Mutating a minibinder against a DUF2507 protein

The target is a DUF2507 domain-containing protein from Bacillaceae.

Target sequence: MSFVSIAINNAIMIESLRSAGVENIQLINAVKEENFEFLNQYGNGFPDWETLIKLYKNNEENFNKIVNDGYQIKFLTKGSLMTLLRYKFGIEVEKDYEDMGTAIQGIYLSEEAINLIKHTLAANWSLSTYVDEKDGLKKIRIELVKGSEAVTK

Starting binder, 70 residues: SEYMRLFNYILELAAAYEKSIEAAKEKARKISKEELQALSDFAQMNMYKYLSEDKIDKLGEVMQEVILEQ

Folding the sequences together gives this model.
Amino acid sequence: MSFVSIAINNAIMIESLRSAGVENIQLINAVKEENFEFLNQYGNGFPDWETLIKLYKNNEENFNKIVNDGYQIKFLTKGSLMTLLRYKFGIEVEKDYEDMGTAIQGIYLSEEAINLIKHTLAANWSLSTYVDEKDGLKKIRIELVKGSEAVTK
Amino acid sequence: SEYMRLFNYILELAAAYEKSIEAAKEKARKISKEELQALSDFAQMNMYKYLSEDKIDKLGEVMQEVILEQ
């Protein structure tokens, strides 16, 4: 299954609404109707709700897929990777993992969480697992992909 | 201010990128890996009203490639 690629800002706006308990259908309708009162009440419109509304207007079917089926991030810096992990996955730097410079590591996750992170991650990052397990959880490492060969020649 | 220093550096990187990817890389090589990490985060979080998302991502790719060279 291929996922629609989106900018991290749109992902954070979506996930801020979800973390407040907004259901997918409510989220889609609020964006469709440009209901800024609802969006501001429950979510974080950083940088601007208009970017999320523009995403919807550009392709309504893709927006529905993004919200209902998931997405991949187009590009992540280390800082925005940490933000994604916090907002979408509840994973905190220094609490849950160690910053290794061009990589992060130390989290133990279920296979289901690993698969979700794998297809959400931008292509400029790679997730690998260690052989060591703890109570059915696998330790992971997420690292920058060397060169632009993350995608093409 | 520190904000304006980073802001201006990103704009200079963008101008170099308009000439070529290699020109942007040469400019990025003039600063440390640690500063490049901070600069890339700054661009992604602060430049959205001044540069397109695509342009911000392309500058991020340049900086990231330079980070990995070191």

All structures and binding outcomes here are computed predictions, and none has been measured in an experiment.

The first trial changes the starting binder, our initial baseline, with Q to Y at position 37 and G to V at position 60. Q37, in helix 3, hydrogen bonds to the backbone of target G101, while G60, in helix 4, only grazes target F75. Predicted binding strength is lower than the baseline's. Y37 keeps the backbone bond and reaches target K78, and V60 rests against F75, but binder Q64 loses its packing with target N124. Either larger side chain could be unsettling the fit, and both are dropped.

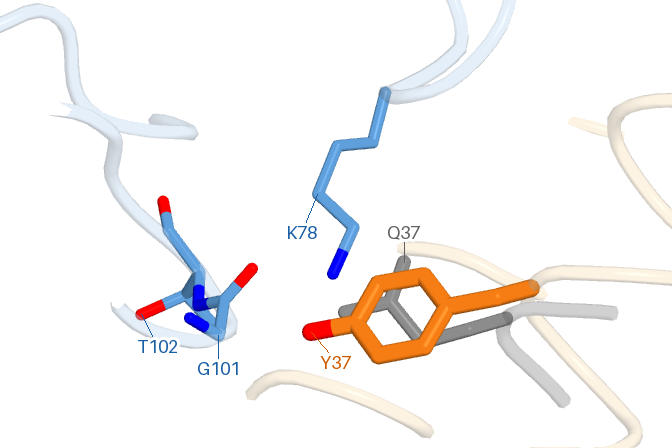
Q37Y near target K78, G101 and T102, with the old side chain in gray, the new one in orange and target residues in blue. Each close-up shows one of several predicted models, with close polar atoms joined by dashes; the text follows the consensus of the predictions, so the two can differ.

The second trial is D to N at position 57, where the helix 4 aspartate lies against target F75. With this mutation, the binder is expected to bind equally well. N57 makes the same contact, which suggests that the negative charge contributes little here. The baseline keeps D57.

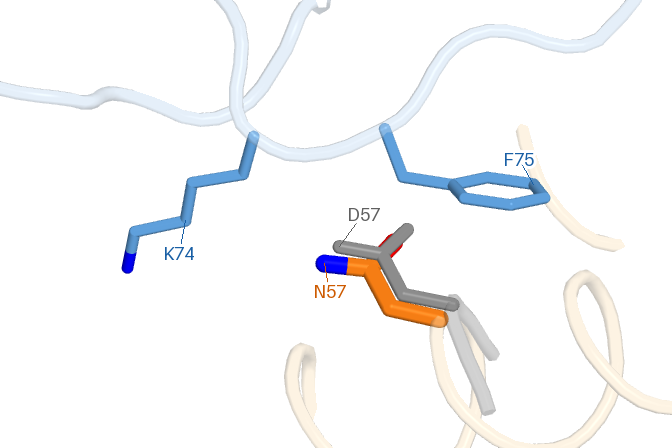
D57N beside target K74 and F75.

Next comes S to M at position 40, a helix 3 serine touching target T77. Next to the baseline, this variant is predicted to bind about as well. The longer methionine reaches target F75 as well as T77, while binder Q64 trades its packing with target N124 for a hydrogen bond to the backbone of target V145. The gains and losses may cancel, and S40 stays.

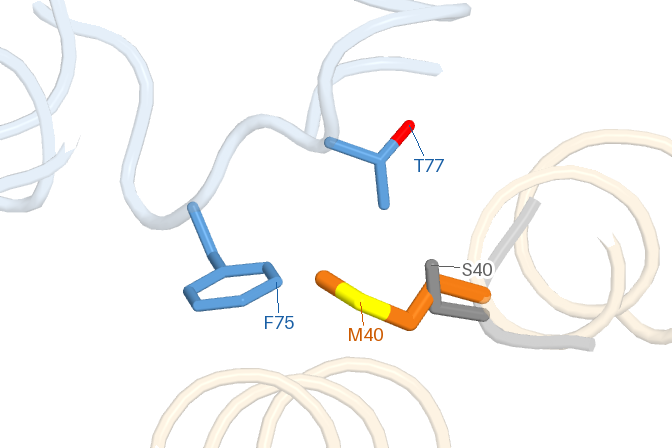
S40M with target F75 and T77.

The fourth trial makes two mutations in helix 4, Q to K at position 64 and I to K at position 67. Q64 sits against target F75, N124 and L144 and hydrogen bonds to N124, whereas I67 just brushes target T102. The binder bearing both lysines is predicted to engage the target far less tightly. The model cannot place it reliably, so there are no new contacts to read. A charge may be unwelcome in the partly hydrophobic surroundings of position 64, though K67 could share the blame. Neither is kept.

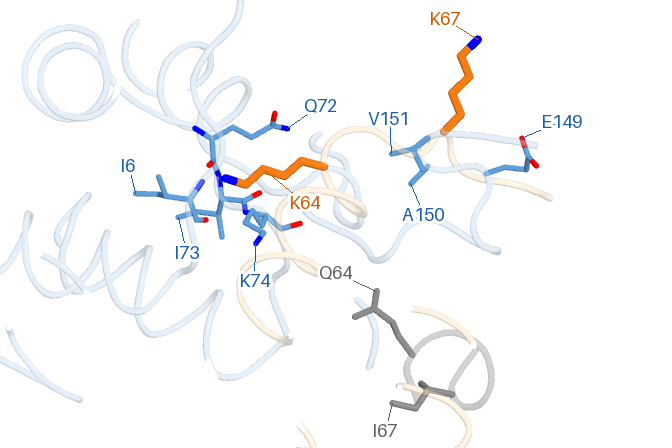
Q64K and I67K laid onto the baseline's pose, with target residues including I6, Q72, I73 and K74.

The fifth trial pairs E to P at position 53 with D to L at position 57. In helix 4, E53 touches target A7 and D57 touches target F75. The pair is expected to lower affinity. L57 still meets F75, but P53 has no lasting contact with the target, and binder Q44 loses its hydrogen bond to target T77. Proline can distort a helix, which makes it a plausible culprit, but the leucine is not tested separately. The baseline stands.

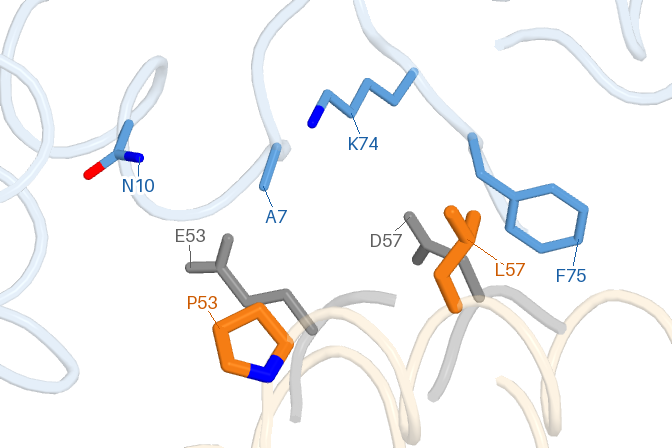
E53P and D57L near target A7, N10, K74 and F75.

The sixth trial is Y to K at position 48, a loop residue whose ring lies against target F46 and P47. Following this mutation, the binder is predicted to bind more weakly. K48 holds on to P47 and picks up target N9, but leaves F46. A flexible, charged side chain is probably a poorer partner for this hydrophobic patch, so Y48 remains.

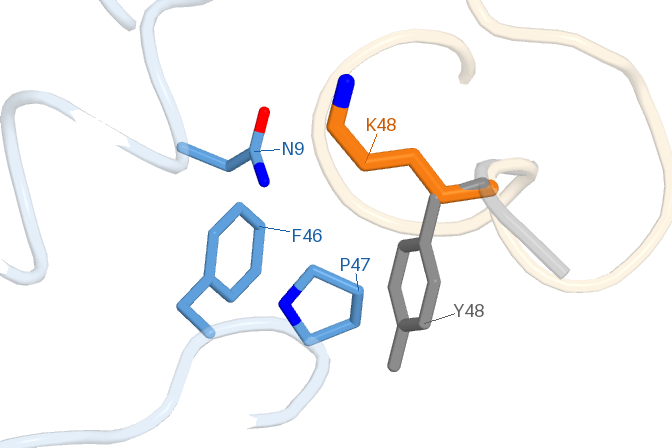
Y48K with target N9, F46 and P47.

The seventh trial combines Q to F at position 37 with S to N at position 40. Q37 has its hydrogen bond to the backbone of target G101, and S40 touches target T77. Predicted binding strength is higher than the baseline's. F37 gives up the hydrogen bond and spreads its ring across target K78, G101 and T102. N40 stays against T77, and binder L68 adds a contact with target V145. The broader nonpolar contact may explain the gain, but neither mutation is isolated, and the similar tyrosine did not help when paired with V60. The variant with F37 and N40 becomes the baseline.

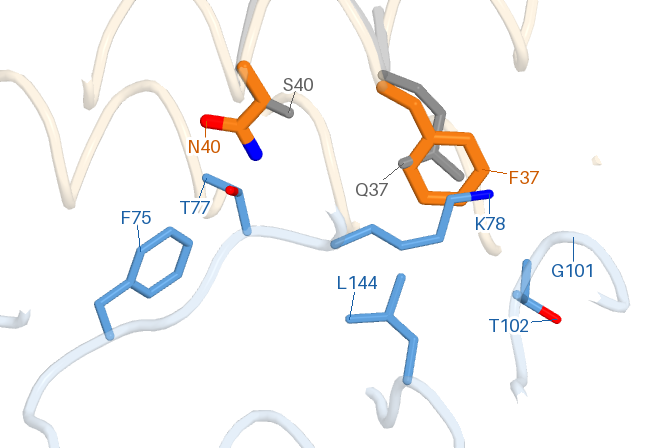
Q37F and S40N among target F75, T77, K78, G101, T102 and L144.

The eighth trial tries E to K at position 53 and D to E at position 57. In the new baseline, E53 lightly touches target A7 and K74, and D57 leans on target F75. If both mutations are made, the binder is expected to bind much worse, and the model finds no dependable arrangement for the complex. A lysine close to target K74 could be repelled by its like charge, although the longer E57 may also matter. Both are discarded.

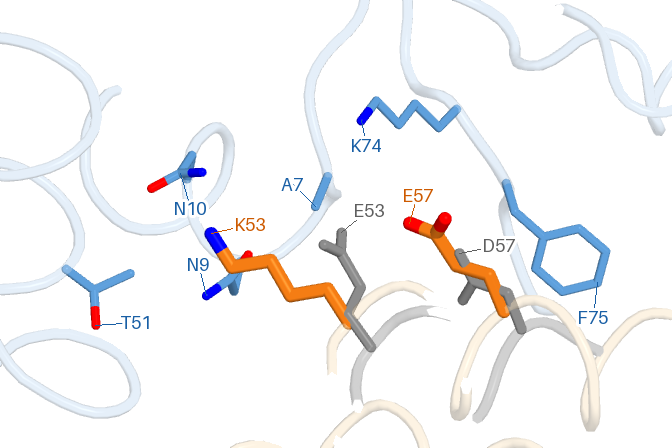
E53K and D57E near target A7, N9, K74 and F75.

The ninth trial is Q to K at position 44 with I to N at position 67. Q44, in helix 3, nestles against target I8 and T77 and hydrogen bonds to T77, S80 and the backbone of F75. I67 skims target T102 and L144. Next to the baseline, the variant is predicted to bind far worse, and its position on the target is uncertain. Lysine may be too long or too charged for the site Q44 fills, and asparagine may weaken helix 4. The baseline is unchanged.

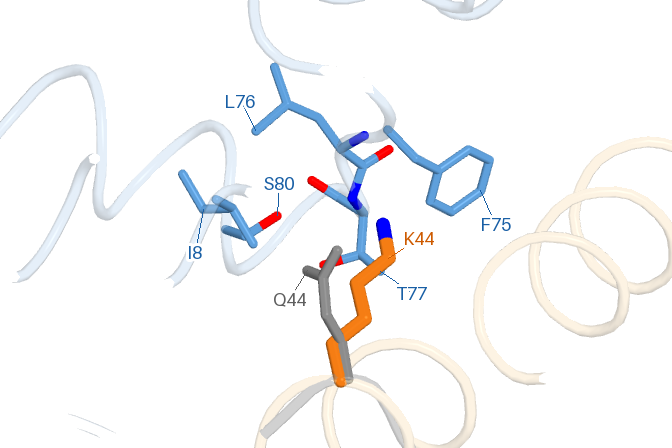
Q44K laid onto the baseline's pose, with target I8, F75, L76, T77 and S80.

The tenth trial shortens an acid, E to D at position 53, where the glutamate has only glancing contact with target A7 and K74. The binder bearing D53 is predicted to engage the target about as tightly as the baseline does. D53 settles against A7, while binder Y48 gains target N9 and binder K49 gains target P47. Either acid seems to suit this spot, and E53 is retained.

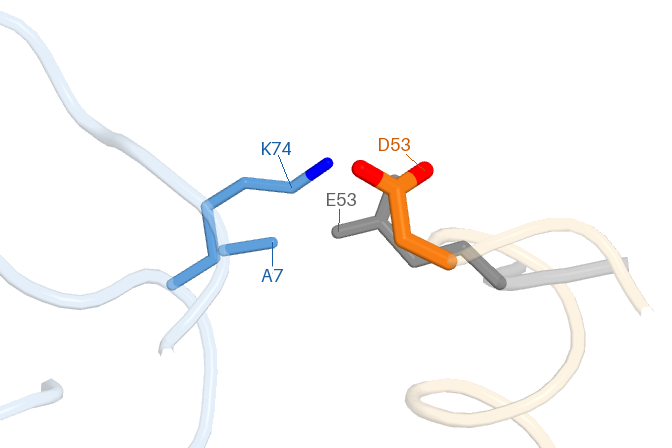
E53D beside target A7 and K74.

The eleventh trial makes Q to T at position 44 and Y to V at position 48. Q44 holds its hydrogen bonds to target F75, T77 and S80, and Y48 now rests on target P47. These mutations are expected to leave affinity roughly intact. T44 loses those bonds and only grazes target I8, F46 and T77, while V48 keeps the P47 contact. Binder Q64 gains a hydrogen bond to the backbone of target L76, which may compensate. Q44's bonds therefore look dispensable, at least in this pairing, but neither mutation is adopted.

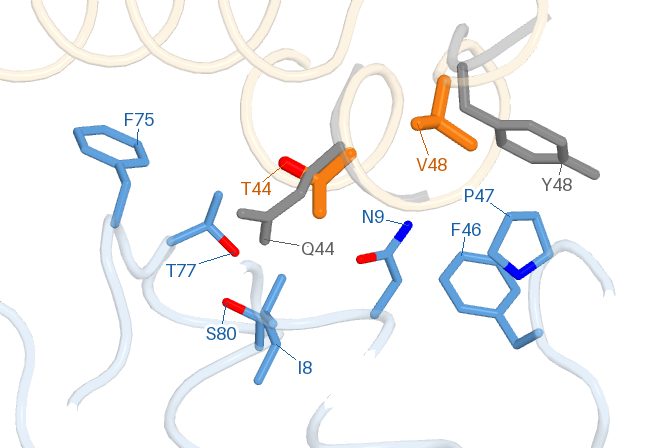
Q44T and Y48V with target I8, F46, P47, F75, T77 and S80.

The twelfth trial introduces D to Y at position 41 and Q to Y at position 44. D41 hydrogen bonds to target T77 and the backbone of target G79, one helical turn from Q44 and its bonds to target F75, T77 and S80. Following these mutations, the binder is predicted to bind much more weakly, with no trustworthy placement on the target. Since threonine is tolerated at 44, crowding by the rings or the loss of D41's bonds seems likelier than the loss of Q44's alone. Both original residues stay.

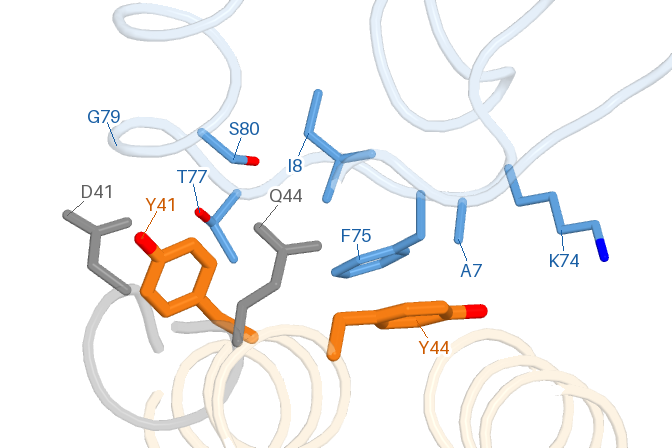
D41Y and Q44Y near target F75, T77, G79 and S80.

The thirteenth trial is F to T at position 37 with M to L at position 45, both in helix 3. F37 covers target K78, G101 and T102, and M45 touches target F46. Predicted binding strength is far below the baseline's. L45 preserves the F46 contact, but T37 makes no consistent contact with the target, and binder L68 loses target V145. Threonine is probably too short to replace the ring, though an effect of L45 cannot be excluded. The pair is set aside.

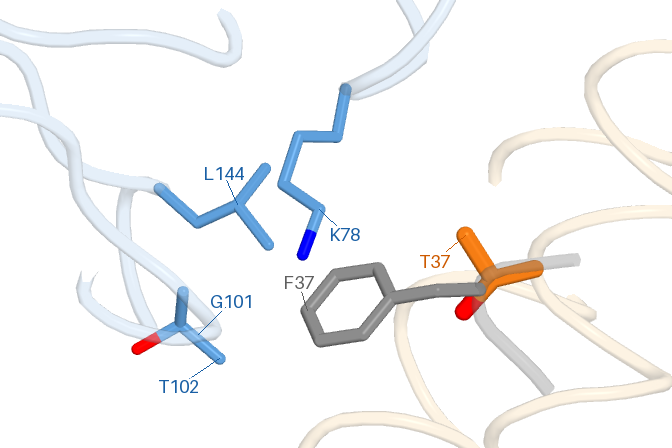
F37T near target K78, G101, T102 and L144.

The fourteenth trial tries G to I at position 60 and E to Y at position 61, two helix 4 residues that only brush target F75. With both mutations, the binder is expected to bind much worse. Yet I60 reaches target T77, Y61 meets target F75 and G147, and binder D57 forms a salt bridge with target K74. These contacts do not explain the drop. Both variants that enlarge G60 fare worse, hinting at limited room, but each carries a second mutation. G60 and E61 remain.

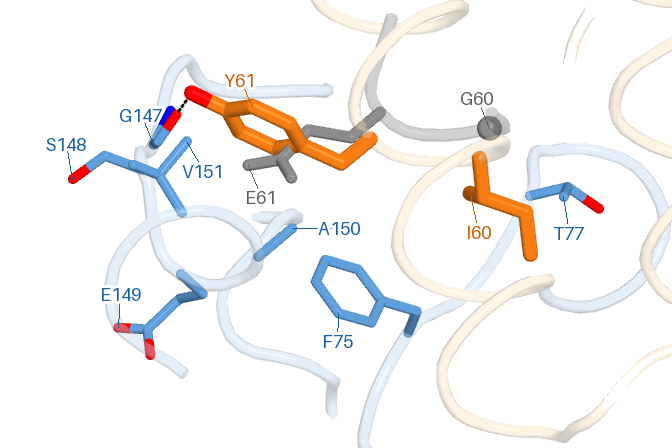
G60I and E61Y with target F75, T77, G147 and neighboring residues.

The fifteenth trial is M to E at position 45, where methionine lies against target F46. Next to the baseline, this variant is predicted to bind about equally well. E45 hardly reaches F46, so that hydrophobic contact appears to add little, which also points toward position 37 as the main problem in the thirteenth trial. The baseline keeps M45.

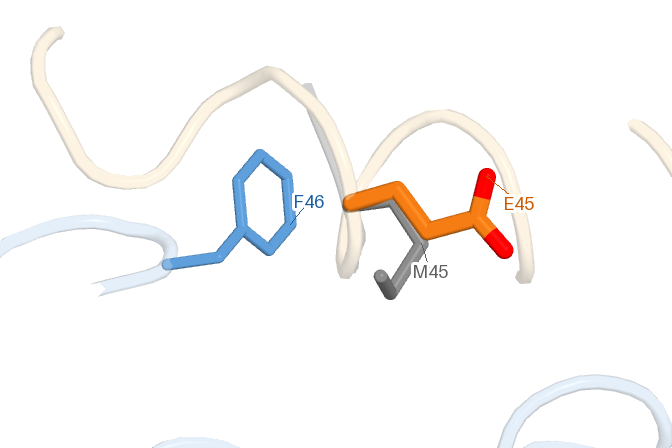
M45E beside target F46.

The sixteenth trial is D to Y at position 57, where aspartate touches target F75. The binder bearing Y57 is predicted to engage the target more tightly than the baseline does. The tyrosine contacts target K74 as well as F75, and binder E53 forms a salt bridge with K74 in the resulting model. A broad ring can probably cover both the phenylalanine and the lysine's hydrocarbon stem, which the small, neutral N57 did not do. Y57 joins the baseline.

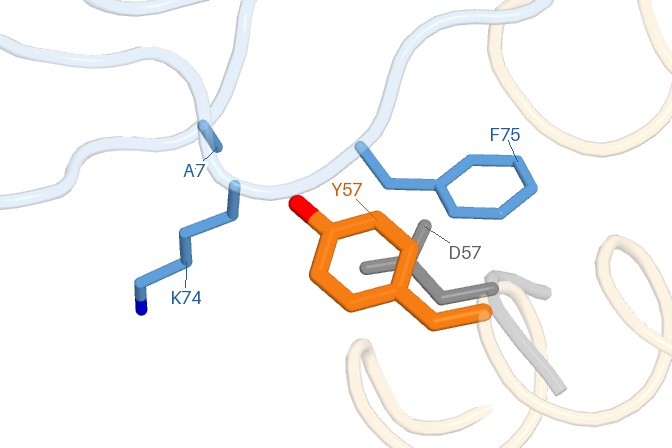
D57Y with target A7, K74 and F75.

The best design overall carries F37, N40 and Y57. It is predicted to bind far better than the starting binder, and its interface is modelled with confidence.

Final binder: SEYMRLFNYILELAAAYEKSIEAAKEKARKISKEELFALNDFAQMNMYKYLSEDKIYKLGEVMQEVILEQ

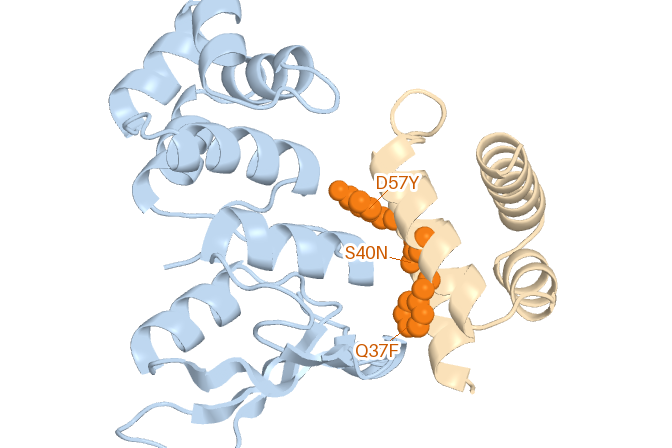
The final complex, with the target in pale blue, the binder in pale orange and side chains that differ from the start as orange spheres.

For this target, the predictions favor aromatic rings on either side of a polar center. Tyrosine at binder position 57, against target K74 and F75, is the only gain traced to a single mutation. Phenylalanine at 37, over target K78, G101 and T102, is supported by paired mutations. Between them, the favored design sets binder N40, D41 and Q44 around target T77, although 40 also accepts methionine and 44 accepts threonine alongside V48. Along helix 4, binder Q64 hydrogen bonds to target N124, and binder L68, never varied, lies against target T102, L144 and K146.

At the edges, the predictions favor an acid at binder position 53 near target K74 and an uncharged side chain at 48 against target P47, while 45 tolerates methionine or glutamate. They disfavor lysine at 48. With less certainty, because the mutations came in pairs, they also argue against threonine at 37, tyrosines at 41 and 44, lysine at 44, 53 or 64, proline at 53, added bulk at 60 and 61, and polar replacements for I67.